The surface this binder covers is a patch of strands and loops with two characters. One part is greasy and aromatic, built from the target's L56, W100, I102 and Y116, with Y55 beside them. Around it lies a charged rim: D54, E60, E77, E103 and E104 are acidic, while R75 is a lone basic residue among them. The target is a DUF960 domain-containing protein from Listeriaceae.

Target sequence: MAKSKLFCHGKRRESHKMPPKYRTRAIDAEIPFEIQDILWQLFTILKQSQKPIDYLHVFELSIEPETQRQTIYHRQEVPAYKKTVHATLTTTKPIHHTIWIIEEADYLMMLFPSDY

The binder is a 68-residue helical minibinder, and its third helix supplies the starting contacts. There, F55 sits against the greasy patch, flanked by P51 on W100 and R58 on Y116. R56, R59 and R62 reach acidic residues, and E52 pairs with R75.

Starting design: QNFESLKDLAEEVIILYKQKGSKGEIMDFFINLSAEDFEELIKILSKYMSPEALFRIRRMYRDAKANQ

Folding the sequences together gives this model.
């Protein structure tokens, strides 16, 4: 087909790949995947919206008293960023934890502060 | 290093960490510090500093040694 010829000459923009994402055994055992996925989405949104970002992201998870929704306070220090979101969970109950996402040279890690 | 030297270093690191722009001064203390002595320093610091601060201190040590 004529489009295969254009495809061979077309320039593709390479998508920016996230480094491989890992989690500690403690995260895997204690944090529902639904919540882990939300934390990864929040991190990814920030990483895509600004550069540079901090190597340490802190997520403070709490329970909204009036709505029983998952409150997530996402912060980093350099550059300063703070954002609170309220998530309605579909398969899990809201929890109270502090969770980190850290950026290493070749990978990302979700962990509890005590795991480090 | 003797025990008193690491306690003195810990006190200085705590003071400097509270000051903006002191990262380079802290890293200068770390350049010649062995990994074993650094882990002893971390044990002392853990009594006074938050886990977040300790993580950033560990990064400063890693970065100081990487510039060797």
């Amino acid at each position: 087909m004529a489009k295969s010829k254009l495809f061979c000459h077309g320039k593709r923009r390479e998508s920016h790949k996230m480094p491989p994402k890992y989690r500690t055994r403690a995260i895997d055992a204690e944090i529902p995947f639904e919540i882990q996925d939300i934390l990864w989405q929040l991190f990814t949104i920030l990483k895509q919206s600004q550069k540079p970002i901090d190597y340490l992201h802190v997520f403070e998870l709490s329970i909204e008293p009036e709505t029983q929704r998952q409150t997530i306070y996402h912060r980093q220090e350099v550059p300063a960023y703070k954002k609170t979101v309220h998530a309605t969970l579909t398969t899990t109950k809201p929890i109270h934890h502090t969770i980190w996402i850290i950026e290493e040279a070749d990978y990302l890690m979700m962990l509890f502060p005590s795991d480090y | 290093q003797n025990f008193e030297s690491l306690k003195d270093l810990a006190e200085e690191v705590i003071i400097l960490y509270k000051q903006k722009g002191s990262k380079g001064e802290i890293m200068d203390f770390f350049i010649n510090l062995s990994a074993e002595d650094f882990e002893e320093l971390i044990k002392i610091l853990s009594k006074y500093m938050s886990p977040e601060a300790l993580f950033r201190i560990r990064r400063m040590y890693r970065d100081a040694k990487a510039n060797q």

Everything here, from the structures to the effects of mutations, is worked out by computer from modeled interfaces; nothing has been measured in a laboratory. Each trial alters the incumbent, the best design so far, and a variant replaces it only if predicted to be better.

## Trial 1: F55T

The modeled complex suggests that F55T, versus the incumbent, greatly loosens binding to the target. The incumbent stays. In helix 3, the binder's F55 packs against the target's Y55, L56, W100, I102 and Y116. The variant has no reliably modeled pose, so T55's own contacts can't be read. A likely reason for the drop is that threonine is smaller and not aromatic, leaving less to fill this greasy patch.

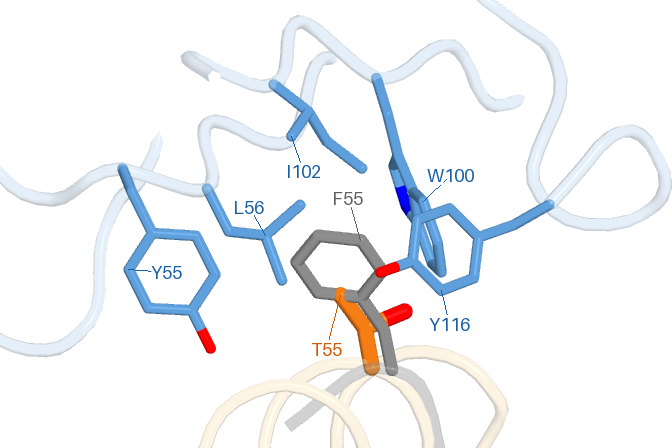
F55T, with the old side chain in gray, the new one in orange and the target's Y55, L56, W100, I102 and Y116 in blue. These views use one predicted model apiece and draw its polar contacts as dashes; the text follows the consensus of the predictions, so the two can differ.

## Trial 2: R59P

For R59P, the model expects binding to fall sharply, so the incumbent is kept. The binder's R59, one helical turn after F55, packs on the target's Y55, hydrogen-bonds to the backbone of E103 and forms a salt bridge with E104. No dependable placement emerges for P59. Proline has no positive charge to offer E104 and tends to disrupt a helix, and either could plausibly explain the loss.

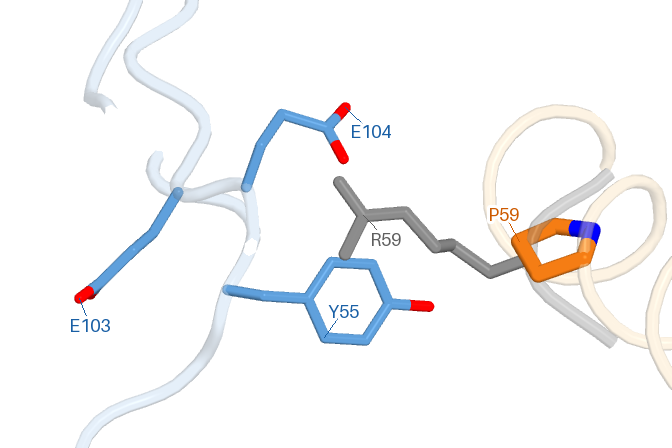
R59P beside the target's Y55, E103 and E104.

## Trial 3: R56M

With R56M in place, the target is predicted to be engaged far worse than by the incumbent, which remains the design to beat. The binder's R56 forms salt bridges with the target's D54 and E77, hydrogen-bonds to Y55, and packs on L56 and E77. The model can't settle on a pose for the methionine version. Methionine is long and flexible but uncharged, so the probable cost is the pairing with those two acids.

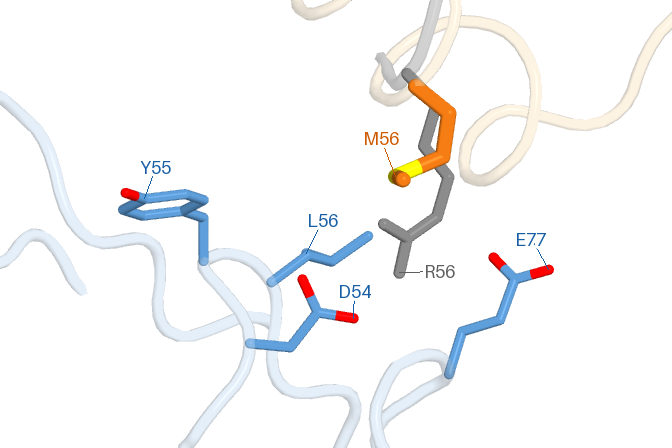
R56M facing the target's D54, Y55, L56 and E77.

## Trial 4: F55M + R56E + R59L

The modeled complex suggests that F55M + R56E + R59L, versus the incumbent, greatly loosens binding to the target. Nothing is carried forward. These three helix 3 positions cover the aromatic patch, the D54 and E77 acids, and the E103–E104 edge. The variant's interface is too uncertain to describe. R56E would put a negative charge where the target is already negative, a likely contributor, but the trial can't divide the blame among the three.

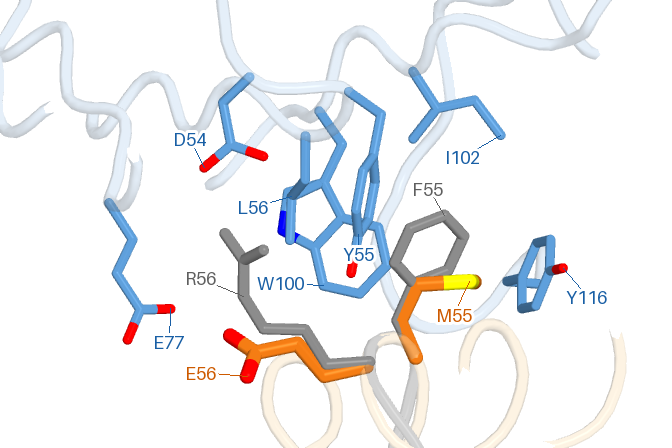
F55M and R56E near the target's D54, Y55, L56, E77, W100, I102 and Y116.

## Trial 5: E36D

For E36D, the model expects binding to hold. The incumbent stays, since a variant that merely matches it isn't adopted. Position 36 lies in the binder's helix 2 and has no steady contact with the target, either as glutamate or as aspartate. The mutation also keeps the negative charge and shortens the side chain only slightly, which fits the flat result.

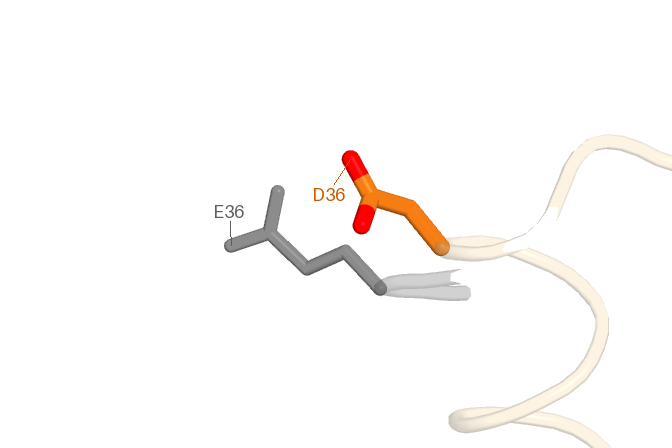
E36D in helix 2, with no target residue close enough to draw.

## Trial 6: F55M + R58K + R59N

With F55M + R58K + R59N in place, the target is predicted to be engaged far worse than by the incumbent, and all three mutations are dropped. In the incumbent, F55 fills the greasy patch, R58 packs on the target's Y116, and R59 serves Y55, E103 and E104. What replaces those contacts is unclear, as the new pose can't be trusted. R59N removes a positive charge near E104, which may hurt, but the three effects can't be separated here.

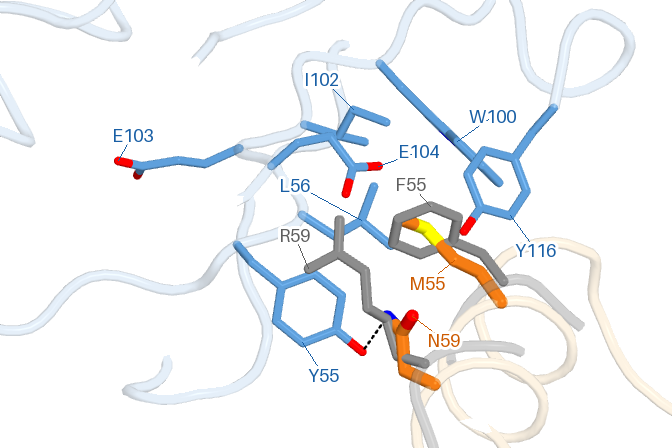
F55M and R59N near the target's Y55, L56, W100, I102, E103, E104 and Y116.

## Trial 7: E52N + F55G + R56A

The modeled complex suggests that E52N + F55G + R56A, versus the incumbent, greatly loosens binding to the target. The incumbent survives. The binder's E52 packs on the target's L56 and forms a salt bridge with R75, though it also sits near E77, a like charge. The mutations replace two charged side chains and an aromatic ring with smaller, uncharged groups. That combined loss is a reasonable explanation, with no single culprit identified and no firm pose to inspect.

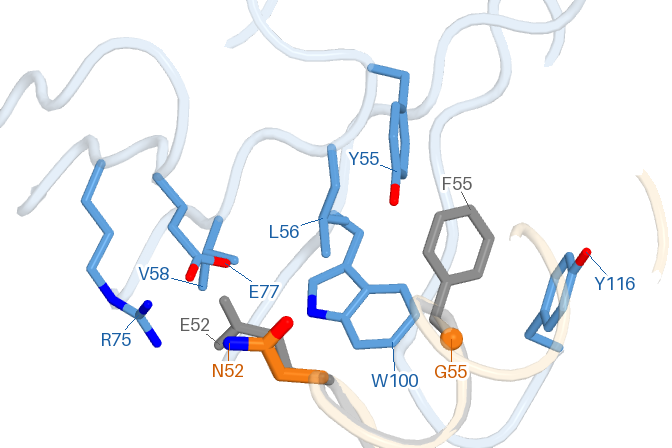
E52N and F55G near the target's Y55, L56, V58, R75, E77, W100 and Y116.

## Trial 8: R56I

For R56I, the model expects binding to fall sharply, and the arginine stays. As before, the binder's R56 bridges the target's D54 and E77 and hydrogen-bonds to Y55. Isoleucine could still offer a greasy surface to L56, but it can't pair with acids, which probably matters more here. Its actual contacts remain unknown, because the modeled arrangement is unreliable.

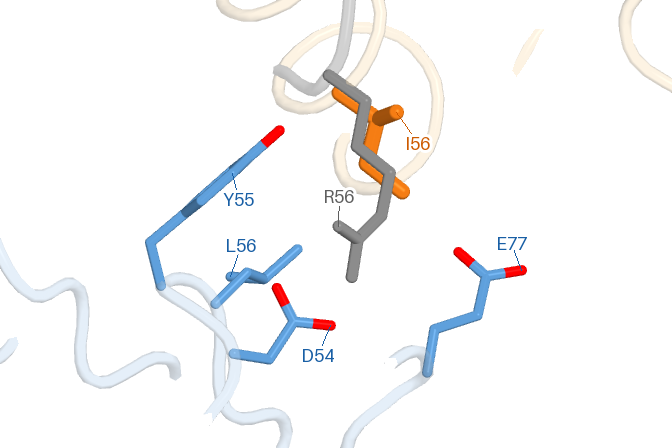
R56I facing the target's D54, Y55, L56 and E77.

## Trial 9: F55Y

With F55Y in place, the target is predicted to be engaged better than by the incumbent, so this variant becomes the new incumbent. The binder's Y55 keeps all of F55's packing, on the target's Y55, L56, W100, I102 and Y116, and adds a hydrogen bond to E104. Tyrosine preserves the aromatic ring while bringing a polar hydroxyl, and that extra bond may account for the gain.

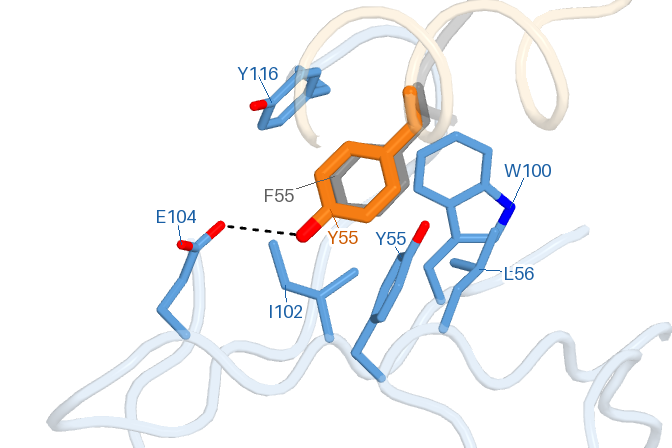
F55Y among the target's Y55, L56, W100, I102, E104 and Y116.

## Trial 10: R56D

The modeled complex suggests that R56D, versus the incumbent, greatly loosens binding to the target. The F55Y design remains the incumbent. Its R56 still forms salt bridges with the target's D54 and E77 and packs on Y55, L56 and E77. Aspartate reverses the charge, so repulsion from those same acids is the likely problem, although no well-defined pose is available to show it.

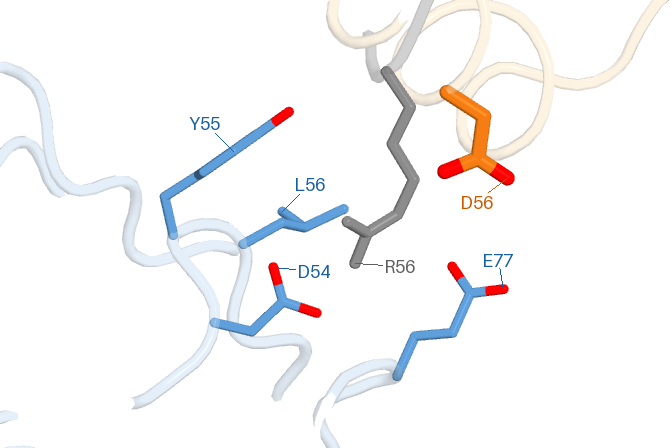
R56D facing the target's D54, Y55, L56 and E77.

## Trial 11: A35G

For A35G, the model expects binding to hold, and the incumbent is unchanged. Position 35 is in the binder's helix 2, next to the E36 tested earlier, and makes no steady target contact before or after the mutation. Glycine often loosens helices, yet no cost shows in this prediction.

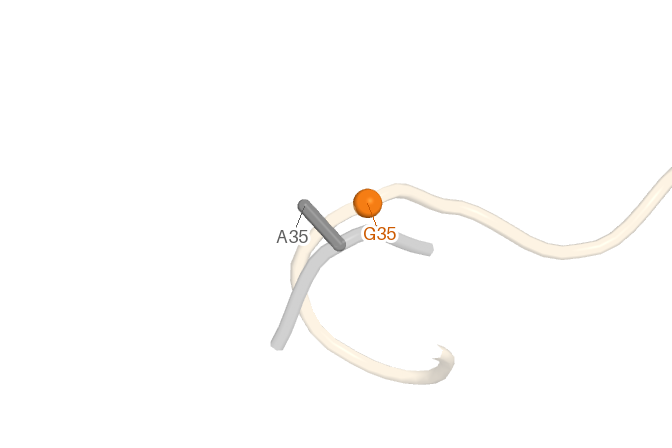
A35G in helix 2, with no target residue close enough to draw.

## Trial 12: Y17W + R56Y + R58Y

With Y17W + R56Y + R58Y in place, the target is predicted to be engaged far worse than by the incumbent, which stays. The binder's Y17, in helix 1, only grazes the target's E77, while R56 pairs with D54 and E77 and R58 packs on Y116. The variant's own contacts can't be resolved. Two positive charges disappear from a surface rich in acids, a plausible cause, but the mutations aren't tested separately.

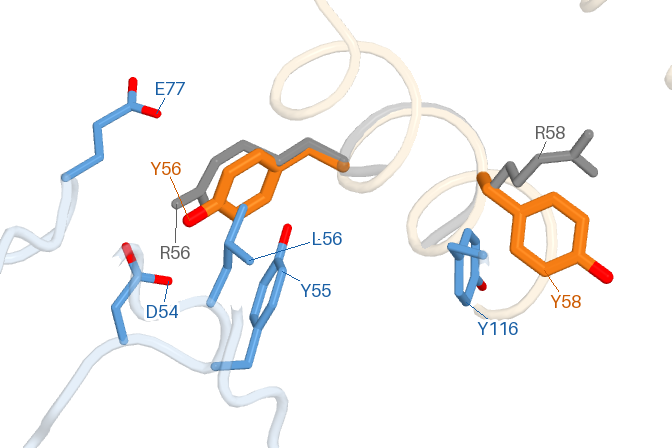
R56Y and R58Y near the target's D54, Y55, L56, E77 and Y116.

## Trial 13: K23E + E25I + R58K

The modeled complex suggests that K23E + E25I + R58K, versus the incumbent, tightens binding to the target. All three mutations are carried forward. In the loop after helix 1, E23 now packs on the target's V78, where K23 had no steady contact; I25, like E25, has none. K58 keeps the packing on Y116. Nearby, the binder's S22 gains hydrogen bonds to E77, one of them through its backbone.

There are costs too: the binder's Y55 loses its hydrogen bond to E104, R56 no longer packs on E77 though its salt bridge there persists, and E52 now sits near E60, a like charge. The new loop contacts may outweigh these, but the gain belongs to the set, not to any one mutation.

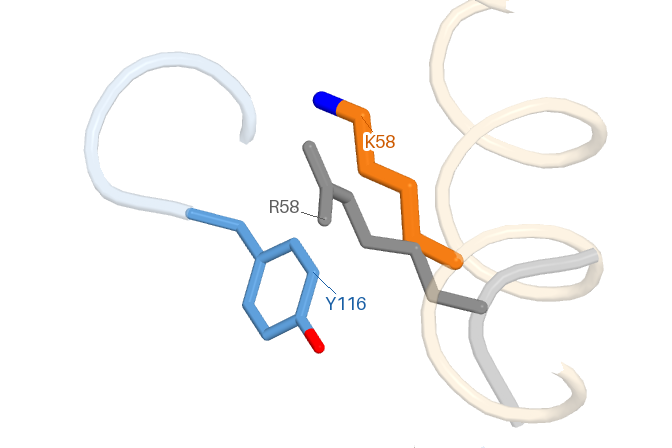
R58K beside the target's Y116.

## Trial 14: Y17L + R56V + R59Q

For Y17L + R56V + R59Q, the model expects binding to fall sharply, leaving the trial 13 design as incumbent. Y17 scarcely meets the target's E77, whereas R56 and R59 form salt bridges with D54, E77 and E104. Valine and glutamine are both uncharged, so losing those pairings is a likely factor. The prediction offers neither a secure pose nor a way to apportion the loss.

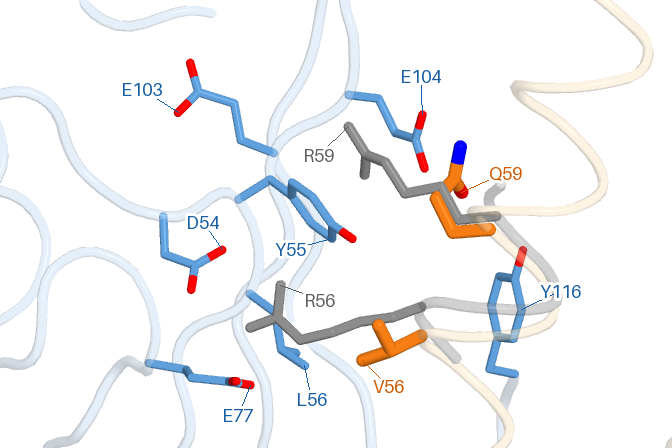
R56V and R59Q near the target's D54, Y55, L56, E77, E103, E104 and Y116.

## Trial 15: Y55K + R56Y + R62K

With Y55K + R56Y + R62K in place, the target is predicted to be engaged far worse than by the incumbent, which is retained. The binder's Y55 packs in the aromatic patch, R56 pairs with D54 and E77, and R62 forms a salt bridge with E104. R62K at least keeps its charge. Y55K puts a charged, non-aromatic chain into a greasy site, which may contribute, but the mutations come together and the new interface is unresolved.

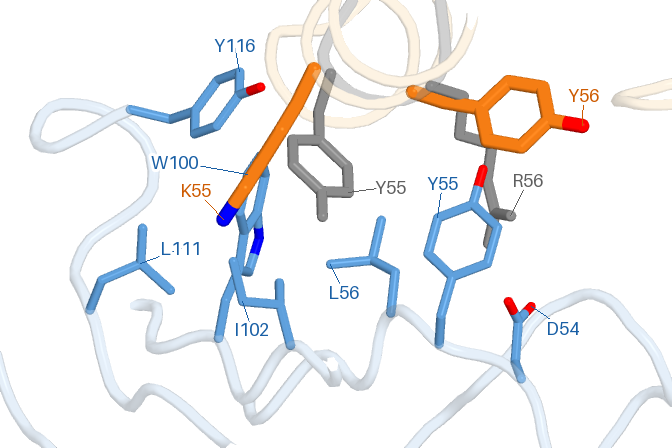
Y55K and R56Y near the target's D54, Y55, L56, W100, I102, L111 and Y116.

## Trial 16: E11K

The modeled complex suggests that E11K, versus the incumbent, does not change binding to the target. The incumbent stays. Position 11, in the binder's helix 1, has no steady target contact with either residue. Elsewhere, R56 regains its packing on the target's E77, without any clear predicted benefit. Even a full charge reversal seems tolerable this far from the contacts.

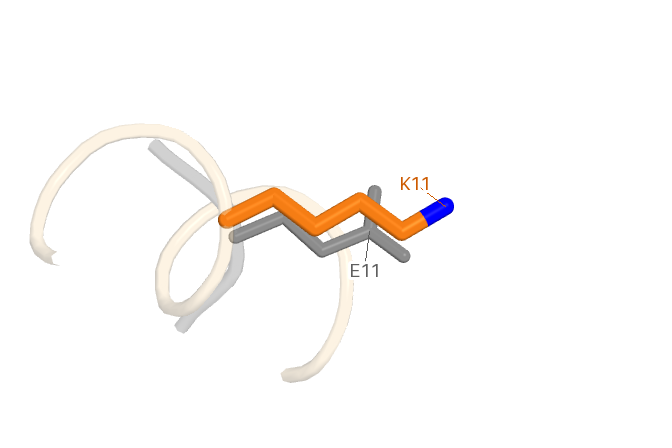
E11K in helix 1, with no target residue close enough to draw.

## The design that stands

The overall best is the trial 13 design, carrying F55Y, K23E, E25I and R58K. It is predicted to bind far better than the starting design, with a confidently modeled interface.

Final design: QNFESLKDLAEEVIILYKQKGSEGIIMDFFINLSAEDFEELIKILSKYMSPEALYRIKRMYRDAKANQ

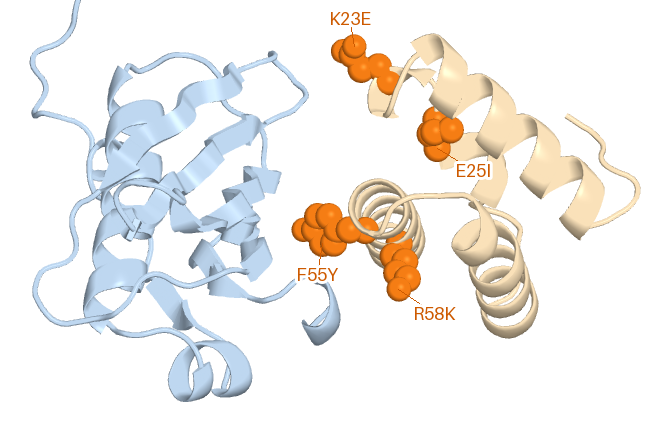
The whole final complex, with the target in pale blue, the binder in pale orange and the changed side chains as orange spheres.

## What this target wants from a binder

The predictions favor a helix that sets an aromatic side chain at position 55 into the patch formed by the target's Y55, L56, W100, I102 and Y116. Tyrosine does better than phenylalanine, and threonine does far worse. Methionine, glycine and lysine appear only in failed combinations, so their individual effects are less certain.

Position 56 favors arginine, facing the target's D54 and E77. Methionine, isoleucine and aspartate each fail there alone, which argues against both losing and reversing the charge. Position 59 also favors arginine, near E103 and E104: proline fails alone, while leucine, asparagine and glutamine fail only in company.

At position 58, lysine is acceptable within the winning set. The salt bridges from E52 to R75 and from R62 to E104 look worth keeping, though neither position is tested alone. The loop at 22 and 23 can add contacts with E77 and V78, while positions 11, 35 and 36 look tolerant of the single changes tried. Above all, the predictions advise against giving up the aromatic ring at 55 or the positive charge at 56.